The target is a GTP-binding protein from Cyanobacteriota. The site is a stretch of beta sheet with a neighbouring helix and loops, where hydrophobic side chains lie among charged ones and exposed backbone.

The target sequence: MALISKKICLIGDFGVGKTSLIRRFVDRQFSDQYLSTVGVKISRKQVDLVASETQSQQSIQLLIWDLEGHTKFKGITPSYLQGASGAVIVGDVTRQETLSHVSEHIDLFLSINPKARVIVAFNKIDLLDPENLEGLVHRSSNNKTNQVLSTYQTSAKTGAYVDEMFHLLSHQFISKI

The starting design, a helical minibinder of 64 residues: RNRYARQFIALLREDPDFFRQILRLFGPDEGELREFVRAHFGGDITEEEVAEVVRRFREYARQQ

Here is the predicted structure of the unmutated complex.
């Protein structure tokens, strides 16, 4: 019997590490080589969860859409965002312009999926001095809404908060039982 | 008239790599393909509409 499937998208500028985050979560691997996806790539991962209200174990098939090669100017991008229950919006902490684009990405995704949930990932923290992380934490605390669930400081290299963010988002898809 | 099926087939025509991924990942198992279609379109698609999308996908695949 097929598991219930839930679609999520990873969205962000080129080179922020979307593919690396997916590979870390799905394949438990990291490579220092730049990983680039041309076009859309779909990965899938079974996620085992415990529903807090019933204490029951539940599993879903998480369908993860990597949109690295697409931009909002192509006519295909809205179709690839359609139907998503959630998104992870990724920025690279070493490149300020990618962080400044996060709100645009959130707005685009939610315009297509107004009931969906969003997580923000400030990625590549392994390349940042610890003192600079304090500014990121302060900035991120102002972005929580019903739809923006949380902000994580992540590293696909070390694995920091990768599992946690995917699991938090997945819990939104089962918690109503 | 099923707009989901039209939209889906149009997307497959515009992006052959997307078609090949769907066929590879979900094509072998009818239940998994149905769940993919339901997840792709989201909450308002009905069981009957999902079945039609799957039928049109199979027809499209045979033509390739």
């Amino acid at each position: 019997m097929a598991l219930i499937s839930k679609k999520i998208c990873l969205i962000g500028d080129f080179g922020v590490g979307k593919t690396s985050l997916i590979r870390r979560f799905v394949d438990r691997q990291f490579s220092d080589q730049y990983l680039s996806t041309v076009g859309v790539k779909i990965s899938r991962k079974q996620v085992d969860l415990v529903a807090s209200e019933t204490q029951s174990q539940q599993s879903i098939q998480l369908l993860i859409w990597d949109l690295e090669g697409h931009t909002k100017f192509k006519g295909i991008t809205p179709s690839y965002l359609q139907g998503a229950s959630g998104a992870v919006i990724v920025g690279d902490v070493t490149r300020q312009e990618t962080l400044s684009h996060v709100s645009e990405h959130i707005d685009l995704f939610l315009s297509i999926n107004p009931k969906a949930r969003v997580i923000v990932a400030f990625n590549k923290i392994d390349l940042l001095d610890p003192e600079n992380l304090e500014g990121l934490v302060h900035r991120s605390s102002n972005n929580k809404t019903n739809q923006v669930l949380s902000t994580y400081q992540t590293s696909a290299k070390t694995g920091a908060y990768v599992d946690e963010m995917f699991h938090l988002l997945s819990h939104q898809f089962i918690s109503k039982i | 008239r099923n707009r989901y099926a039209r939209q889906f087939i149009a997307l497959l025509r515009e992006d052959p790599d997307f078609f090949r991924q769907i066929l590879r990942l979900f094509g072998p198992d009818e239940g998994e393909l149905r769940e993919f279609v339901r997840a792709h379109f989201g909450g308002d698609i009905t069981e009957e509409e999902v079945a039609e999308v799957v039928r049109r996908f199979r027809e499209y695949a045979r033509q390739q």

All structures and binding effects here are computed predictions, so experiments might tell a different story. Each mutation is made in the binder, and each mutant is compared with the parent sequence, meaning the best design so far.

## E32K

Glu32, in the binder's third helix, forms a salt bridge with target Arg44. Would E32K help or hurt the interaction? It is predicted to hurt badly, and the mutant has no reliable modelled position on the target. Lysine probably turns an attraction into repulsion between two positive charges.

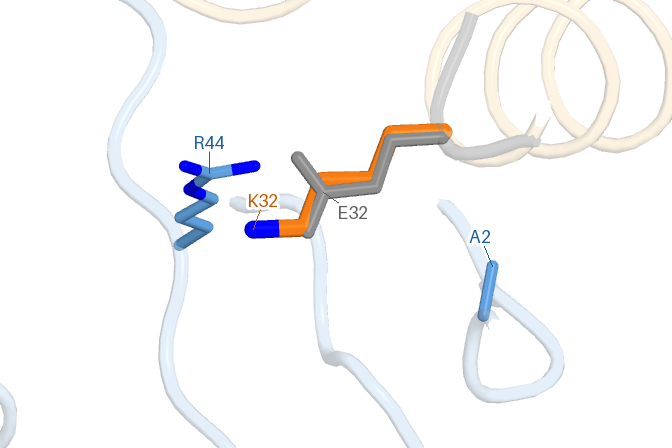
E32K laid onto the parent's pose, with the old side chain gray, the new one orange, and target Ala2 and Arg44 blue. Dashes in these pictures mark polar contacts in a single prediction; the text counts only contacts that most of the models share.

## L25W and F36M

Leu25, in the binder's second helix, rests against target Ile42 and hydrogen bonds through its backbone to Arg44. Binder Phe36, in the third, contacts target Ile42, Leu63 and Trp65. Do L25W and F36M do anything to binding? Yes, they weaken it sharply in the prediction.

Trp25 keeps the backbone bond but lies against target Phe30 and Arg44, Met36 retains only target Leu63, and binder Gln21 gains packing against target Ile42. Both mutated positions leave Ile42, a plausible cost, though their effects cannot be separated here.

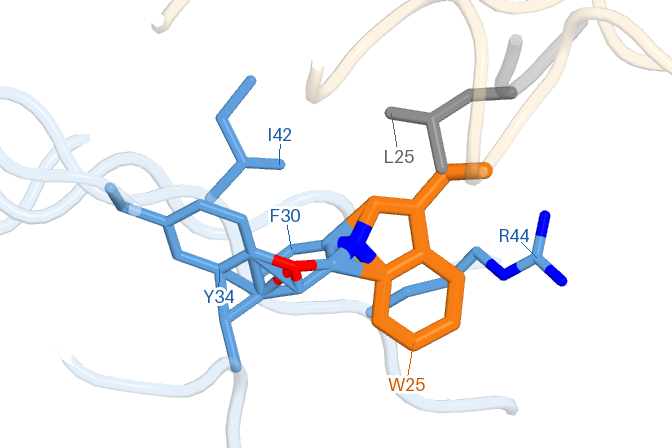
L25W with target Phe30, Tyr34, Ile42 and Arg44.

## D15V and F41H

The binder's loop residue Asp15 hydrogen bonds to target Tyr80, and its third-helix Phe41 touches target Gln82. Is a mutant with D15V and F41H at least as good as the parent sequence? No, it is predicted to fall far short, with no dependable pose. Valine's side chain cannot hydrogen bond, which may matter, but the more polar histidine could also contribute.

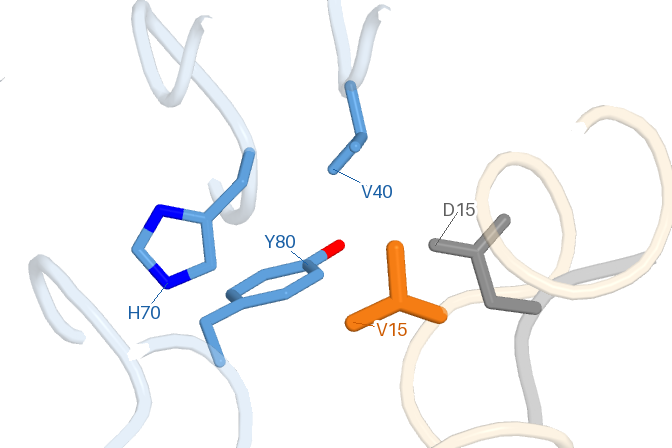
D15V with target Val40, His70 and Tyr80.

## D15L

Is binding impaired by D15L, which replaces only that loop partner of target Tyr80? Yes, predicted binding is severely impaired, and no convincing complex emerges. Extra hydrophobic surface apparently cannot substitute for a carboxylate that accepts a hydrogen bond from the tyrosine.

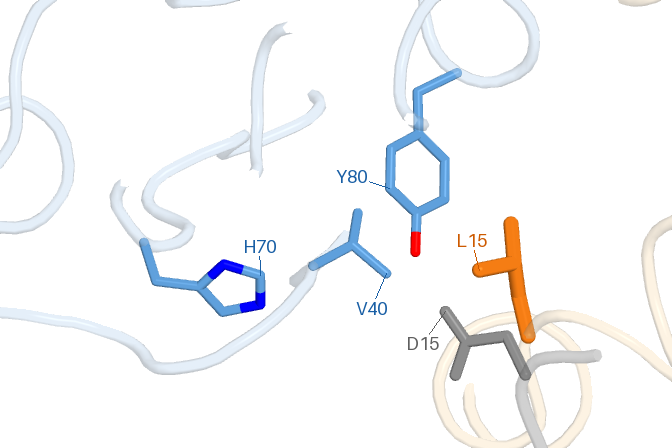
D15L with target Val40, His70 and Tyr80.

## L25W

Here L25W alone replaces the leucine lying against target Ile42. Would this mutant be preferred over the parent sequence? No, the parent is expected to bind far better.

Trp25 spreads across target Asp32, Tyr34, Ile42, Ser43 and Arg44, and binder Asp17 and Gln21 reach target Thr37 and Tyr34, respectively. However, binder Phe18 and Gln21 lose target Val40, and binder Phe26 loses target Arg44. The bulky ring seems to buy new contacts at the expense of more useful ones.

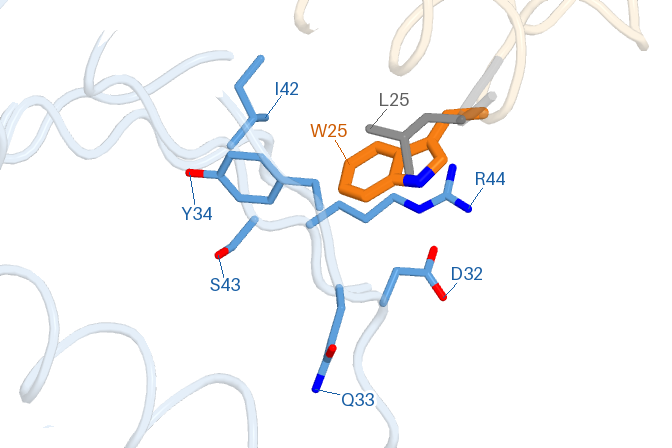
L25W with target Asp32, Tyr34, Ile42, Ser43 and Arg44.

## Q7M

Gln7, in the binder's first helix, only grazes target Gln82. What is the effect of Q7M? It is strongly unfavourable in the prediction. Met7 is just as marginal at the interface, while binder His40 loses its packing against target Trp65. These small changes do not explain so large a drop.

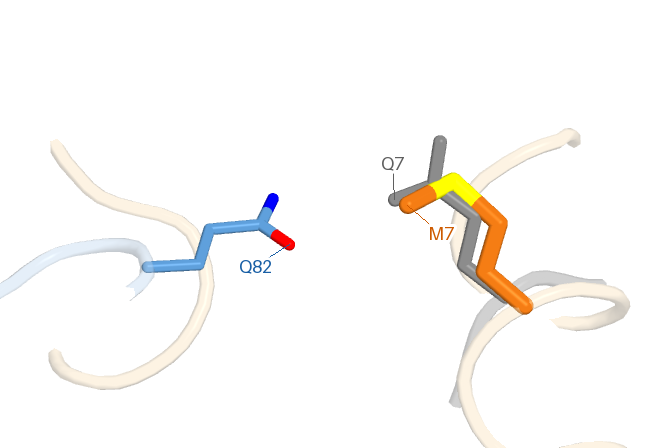
Q7M beside target Gln82.

## F26Q and G31V

The binder's second-helix Phe26 leans on target Arg44 and Leu63, while its third-helix Gly31 hardly reaches target Ala2. Would F26Q with G31V help or hurt? The pair is predicted to hurt greatly, leaving the binder's placement uncertain. Lost aromatic packing, crowding by the valine, or both could be responsible.

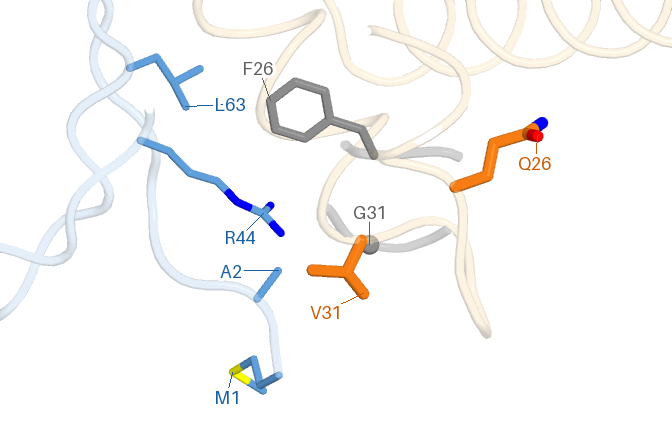
F26Q and G31V laid onto the parent's pose, with target Met1, Ala2, Arg44 and Leu63.

## L11Y and A39L

Leu11, in the binder's first helix, sits against target Ser79 and Tyr80, and Ala39, in its third, meets target Ser5. Do L11Y and A39L change binding at all? Yes, modelled binding is much weaker, with no trustworthy pose. Both side chains grow, so either may overfill the available space.

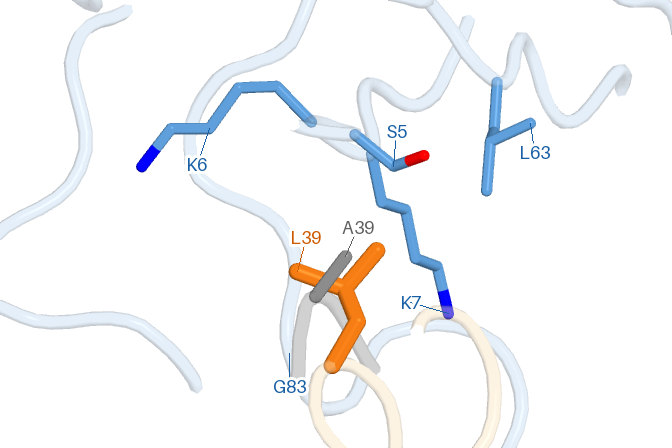
A39L with target Ser5, Lys7, Leu63 and Gly83.

## L25M and F26G

Between them, binder Leu25 and Phe26 cover target Ile42, Arg44 and Leu63. Does a mutant with L25M and F26G clear the bar set by the parent sequence? No, it is predicted to miss by a wide margin.

The binder adopts a different pose, with Met25 against target Gly83 and Gly26 making no lasting contact. Glycine removes the ring and tends to loosen helices, a likely cause, although methionine's share is unknown.

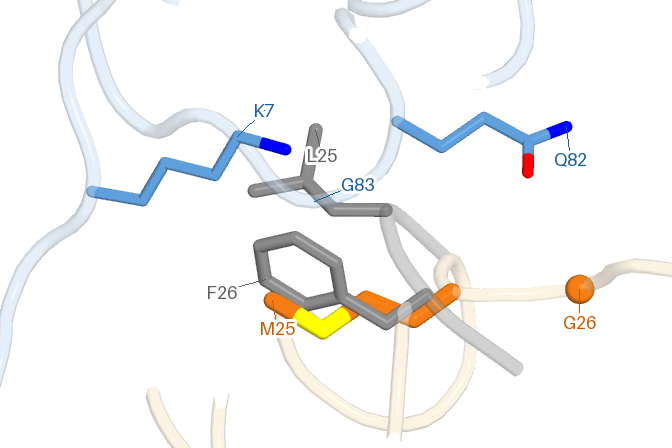
L25M and F26G with target Lys7, Gln82 and Gly83, the old binder laid onto the new pose.

## L25Q and A39V

L25Q puts a polar side chain where leucine meets target Ile42, and A39V enlarges the alanine touching target Ser5. Is binding impaired? Not at all: it is predicted to improve, and this mutant becomes the parent sequence.

Gln25 hydrogen bonds to the backbone of target Ile42 and keeps its own backbone bond to Arg44. Val39 still touches target Ser5, which binder Glu35 now packs against too. Binder His40 trades target Trp65 for packing and a backbone hydrogen bond with Gln82, which binder Phe41 releases. Glutamine may satisfy an exposed strand edge while valine fills a little more space, but neither can be credited alone.

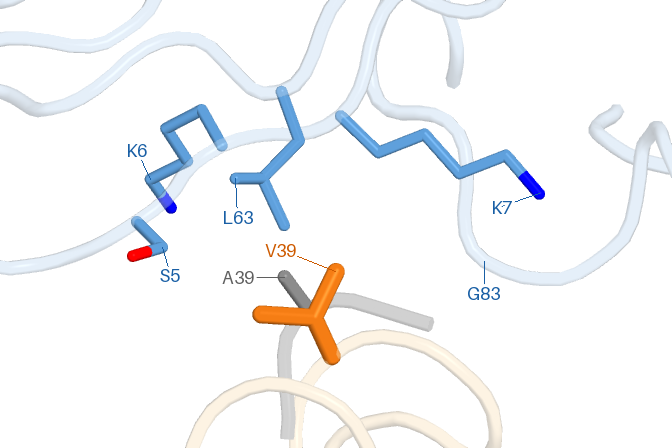
A39V with target Ser5, Lys7, Leu63 and Gly83.

## Q25S and E35T

Binder Gln25 now bonds to target Ile42 and Arg44, while Glu35, in the binder's third helix, contacts target Ser5 and hydrogen bonds to its backbone. Would a mutant with Q25S and E35T be preferred? No, the parent sequence has far better predicted binding.

Ser25 only brushes target Arg44, and Thr35 target Ser5, although binder Val39 gains target Lys7. Both replacements are polar but probably too short to reach the target's backbone.

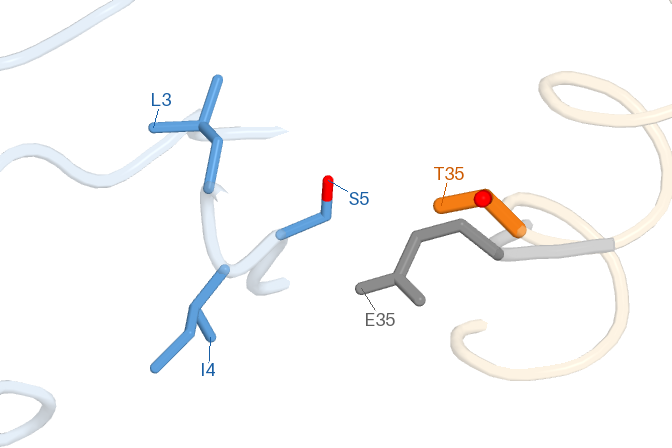
E35T with target Leu3, Ile4 and Ser5.

## F18E

Phe18, in the binder's second helix, nestles among target Val40, Trp65 and Tyr80. How does F18E affect binding? Very unfavourably, according to the prediction, which cannot place the binder with confidence. Burying a charge in this hydrophobic patch would strip it of water with little compensation.

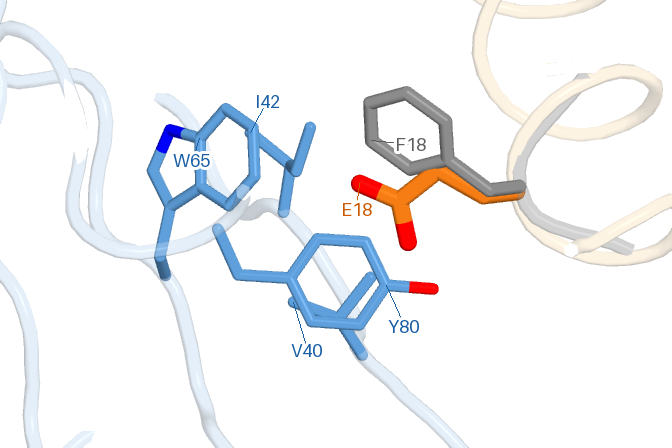
F18E laid onto the parent's pose, with target Val40, Ile42, Trp65 and Tyr80.

## D15N and Q21A

Binder Asp15 touches and hydrogen bonds to target Tyr80. Gln21, in the binder's second helix, bonds to the backbone of target Val40 and Ile42 and lies against Lys41 and Ile42. Would D15N with Q21A help or hurt? Predicted binding suffers heavily, and no clear pose remains. Asparagine can still hydrogen bond, so losing glutamine's backbone grip is a tempting explanation, but the lost charge could matter too.

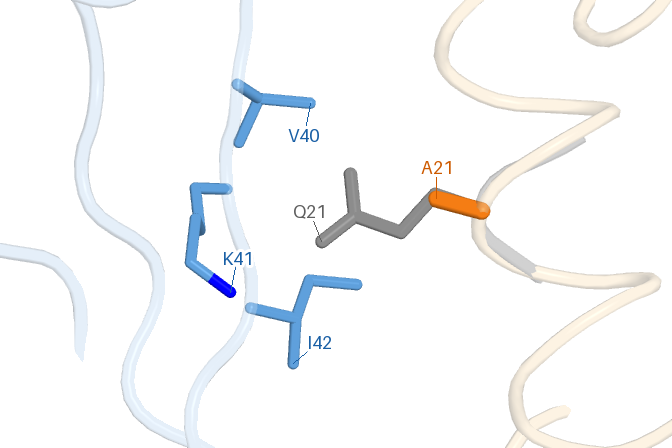
Q21A laid onto the parent's pose, with target Val40, Lys41 and Ile42.

## F18L

Does F18L, which removes the ring lying against target Val40, Trp65 and Tyr80, do anything to binding? Yes, it strengthens predicted binding, and joins L25Q and A39V in the parent sequence.

Leu18 keeps target Trp65 and Tyr80 and contacts Ile42 in place of Val40. Unlike glutamate, it preserves the position's hydrophobic character, and its smaller, branched shape may fit better than phenylalanine.

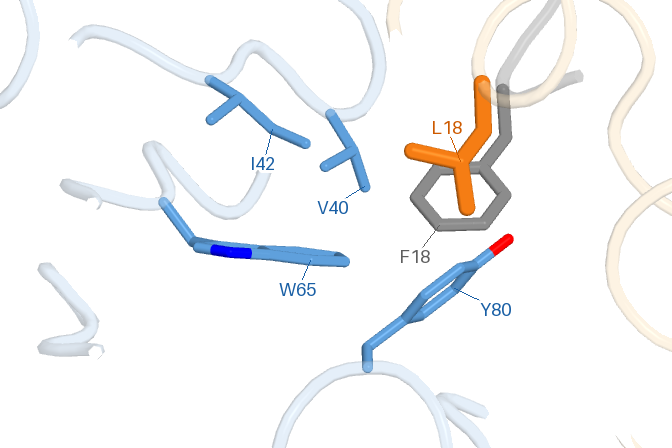
F18L with target Val40, Ile42, Trp65 and Tyr80.

## L18F and V39L

Binder Leu18 contacts target Ile42, Trp65 and Tyr80, and binder Val39 contacts target Ser5 and Lys7. Does a mutant with L18F and V39L at least match the parent sequence? No, its computed binding falls far below.

Phe18 meets target Trp65, Ser79 and Tyr80, Leu39 keeps only target Ser5, and binder Phe36 loses target Ile42. Undoing F18L probably costs something, and the longer Leu39 may also push the third helix out of place.

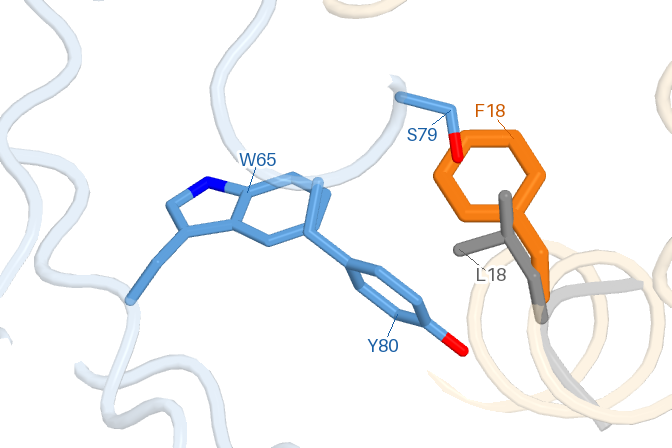
L18F with target Trp65, Ser79 and Tyr80, the old binder laid onto the new pose.

## D15R and H40N

Binder Asp15 bonds to target Tyr80. His40, in the binder's third helix, rests on target Ser79 and Gln82, bonding to the latter through its own backbone. Is binding impaired by D15R with H40N? Yes, it is predicted to be weaker.

Arg15 both hydrogen bonds to and packs against target Tyr80, but Asn40 only skims the target. Binder Leu18 exchanges target Tyr80 for Val40, while binder Gln21 and Val39 gain target Lys41 and Leu63, respectively. The retained tyrosine bond may soften the loss of histidine's contacts, though neither mutation is tested alone.

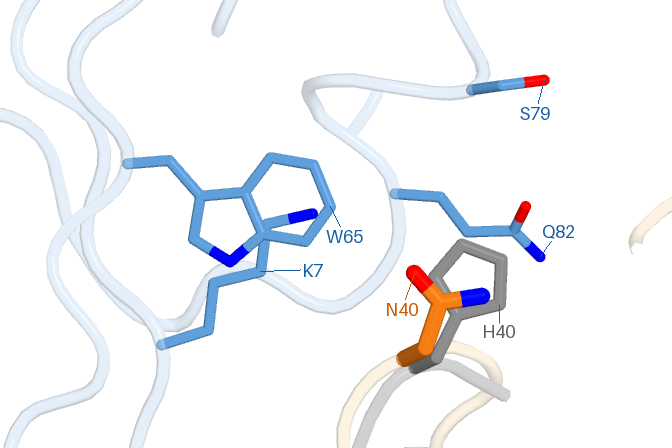
H40N with target Lys7, Trp65, Ser79 and Gln82.

## F36Y

Binder Phe36 sits against target Ile42 and Trp65. Would the F36Y mutant be preferred over the parent sequence? No, the parent is predicted to bind much better. Tyr36 keeps only target Trp65, and binder His40 loses its backbone bond to target Gln82. The added hydroxyl probably lacks room or a polar partner here.

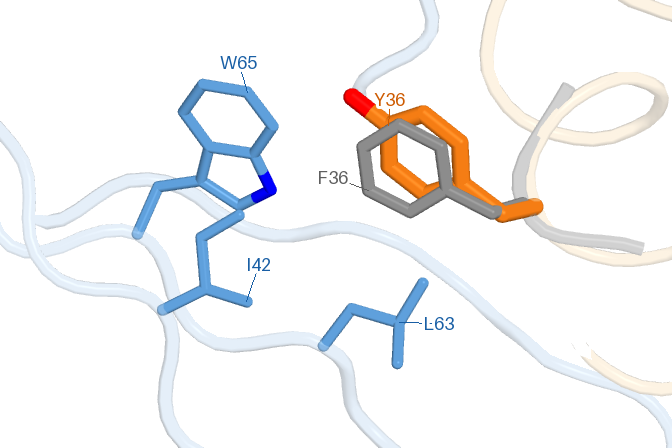
F36Y with target Ile42, Leu63 and Trp65.

## What this target wants

The best design carries F18L, L25Q and A39V. It is predicted to bind far better than the starting design, with a confidently modelled interface.

Its sequence: RNRYARQFIALLREDPDLFRQILRQFGPDEGELREFVRVHFGGDITEEEVAEVVRRFREYARQQ

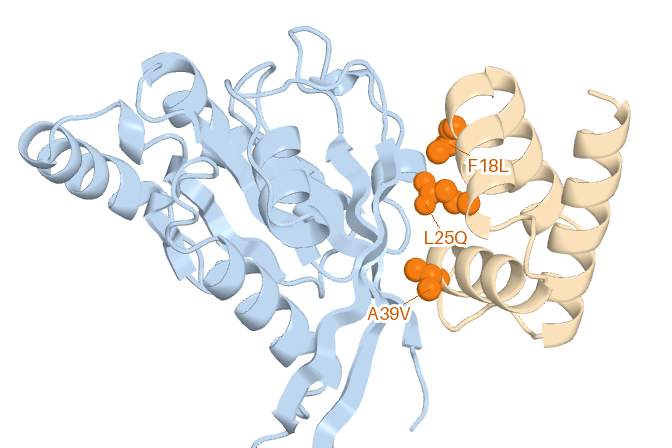
The final complex, with the target pale blue, the binder pale orange and side chains that differ from the start as orange spheres.

The predictions favour a closely fitted hydrophobic centre over target Ile42, Leu63, Trp65 and Tyr80, supplied by binder Leu11, Leu18, Phe26 and Phe36. Leucine suits position 18 better than phenylalanine, and a compact valine at 39 sits against target Ser5 and Lys7.

Around that centre, they favour polar side chains that reach their partners. Binder Gln21 and Gln25 bond to the backbone of the target's Val40 to Ile42 stretch, and binder Glu35 to that of target Ser5. Binder Asp15, Glu32 and His40 pair with target Tyr80, Arg44 and Gln82, respectively.

The predictions disfavour a positive charge at binder position 32, a negative one at 18, hydrophobic replacements at 15, tryptophan at 25, tyrosine at 36 and, for unclear reasons, methionine at 7. Shortening the polar side chains at 21, 25, 35 or 40, removing the ring at 26 and placing leucine at 39 also look risky, though that evidence comes only from paired mutations.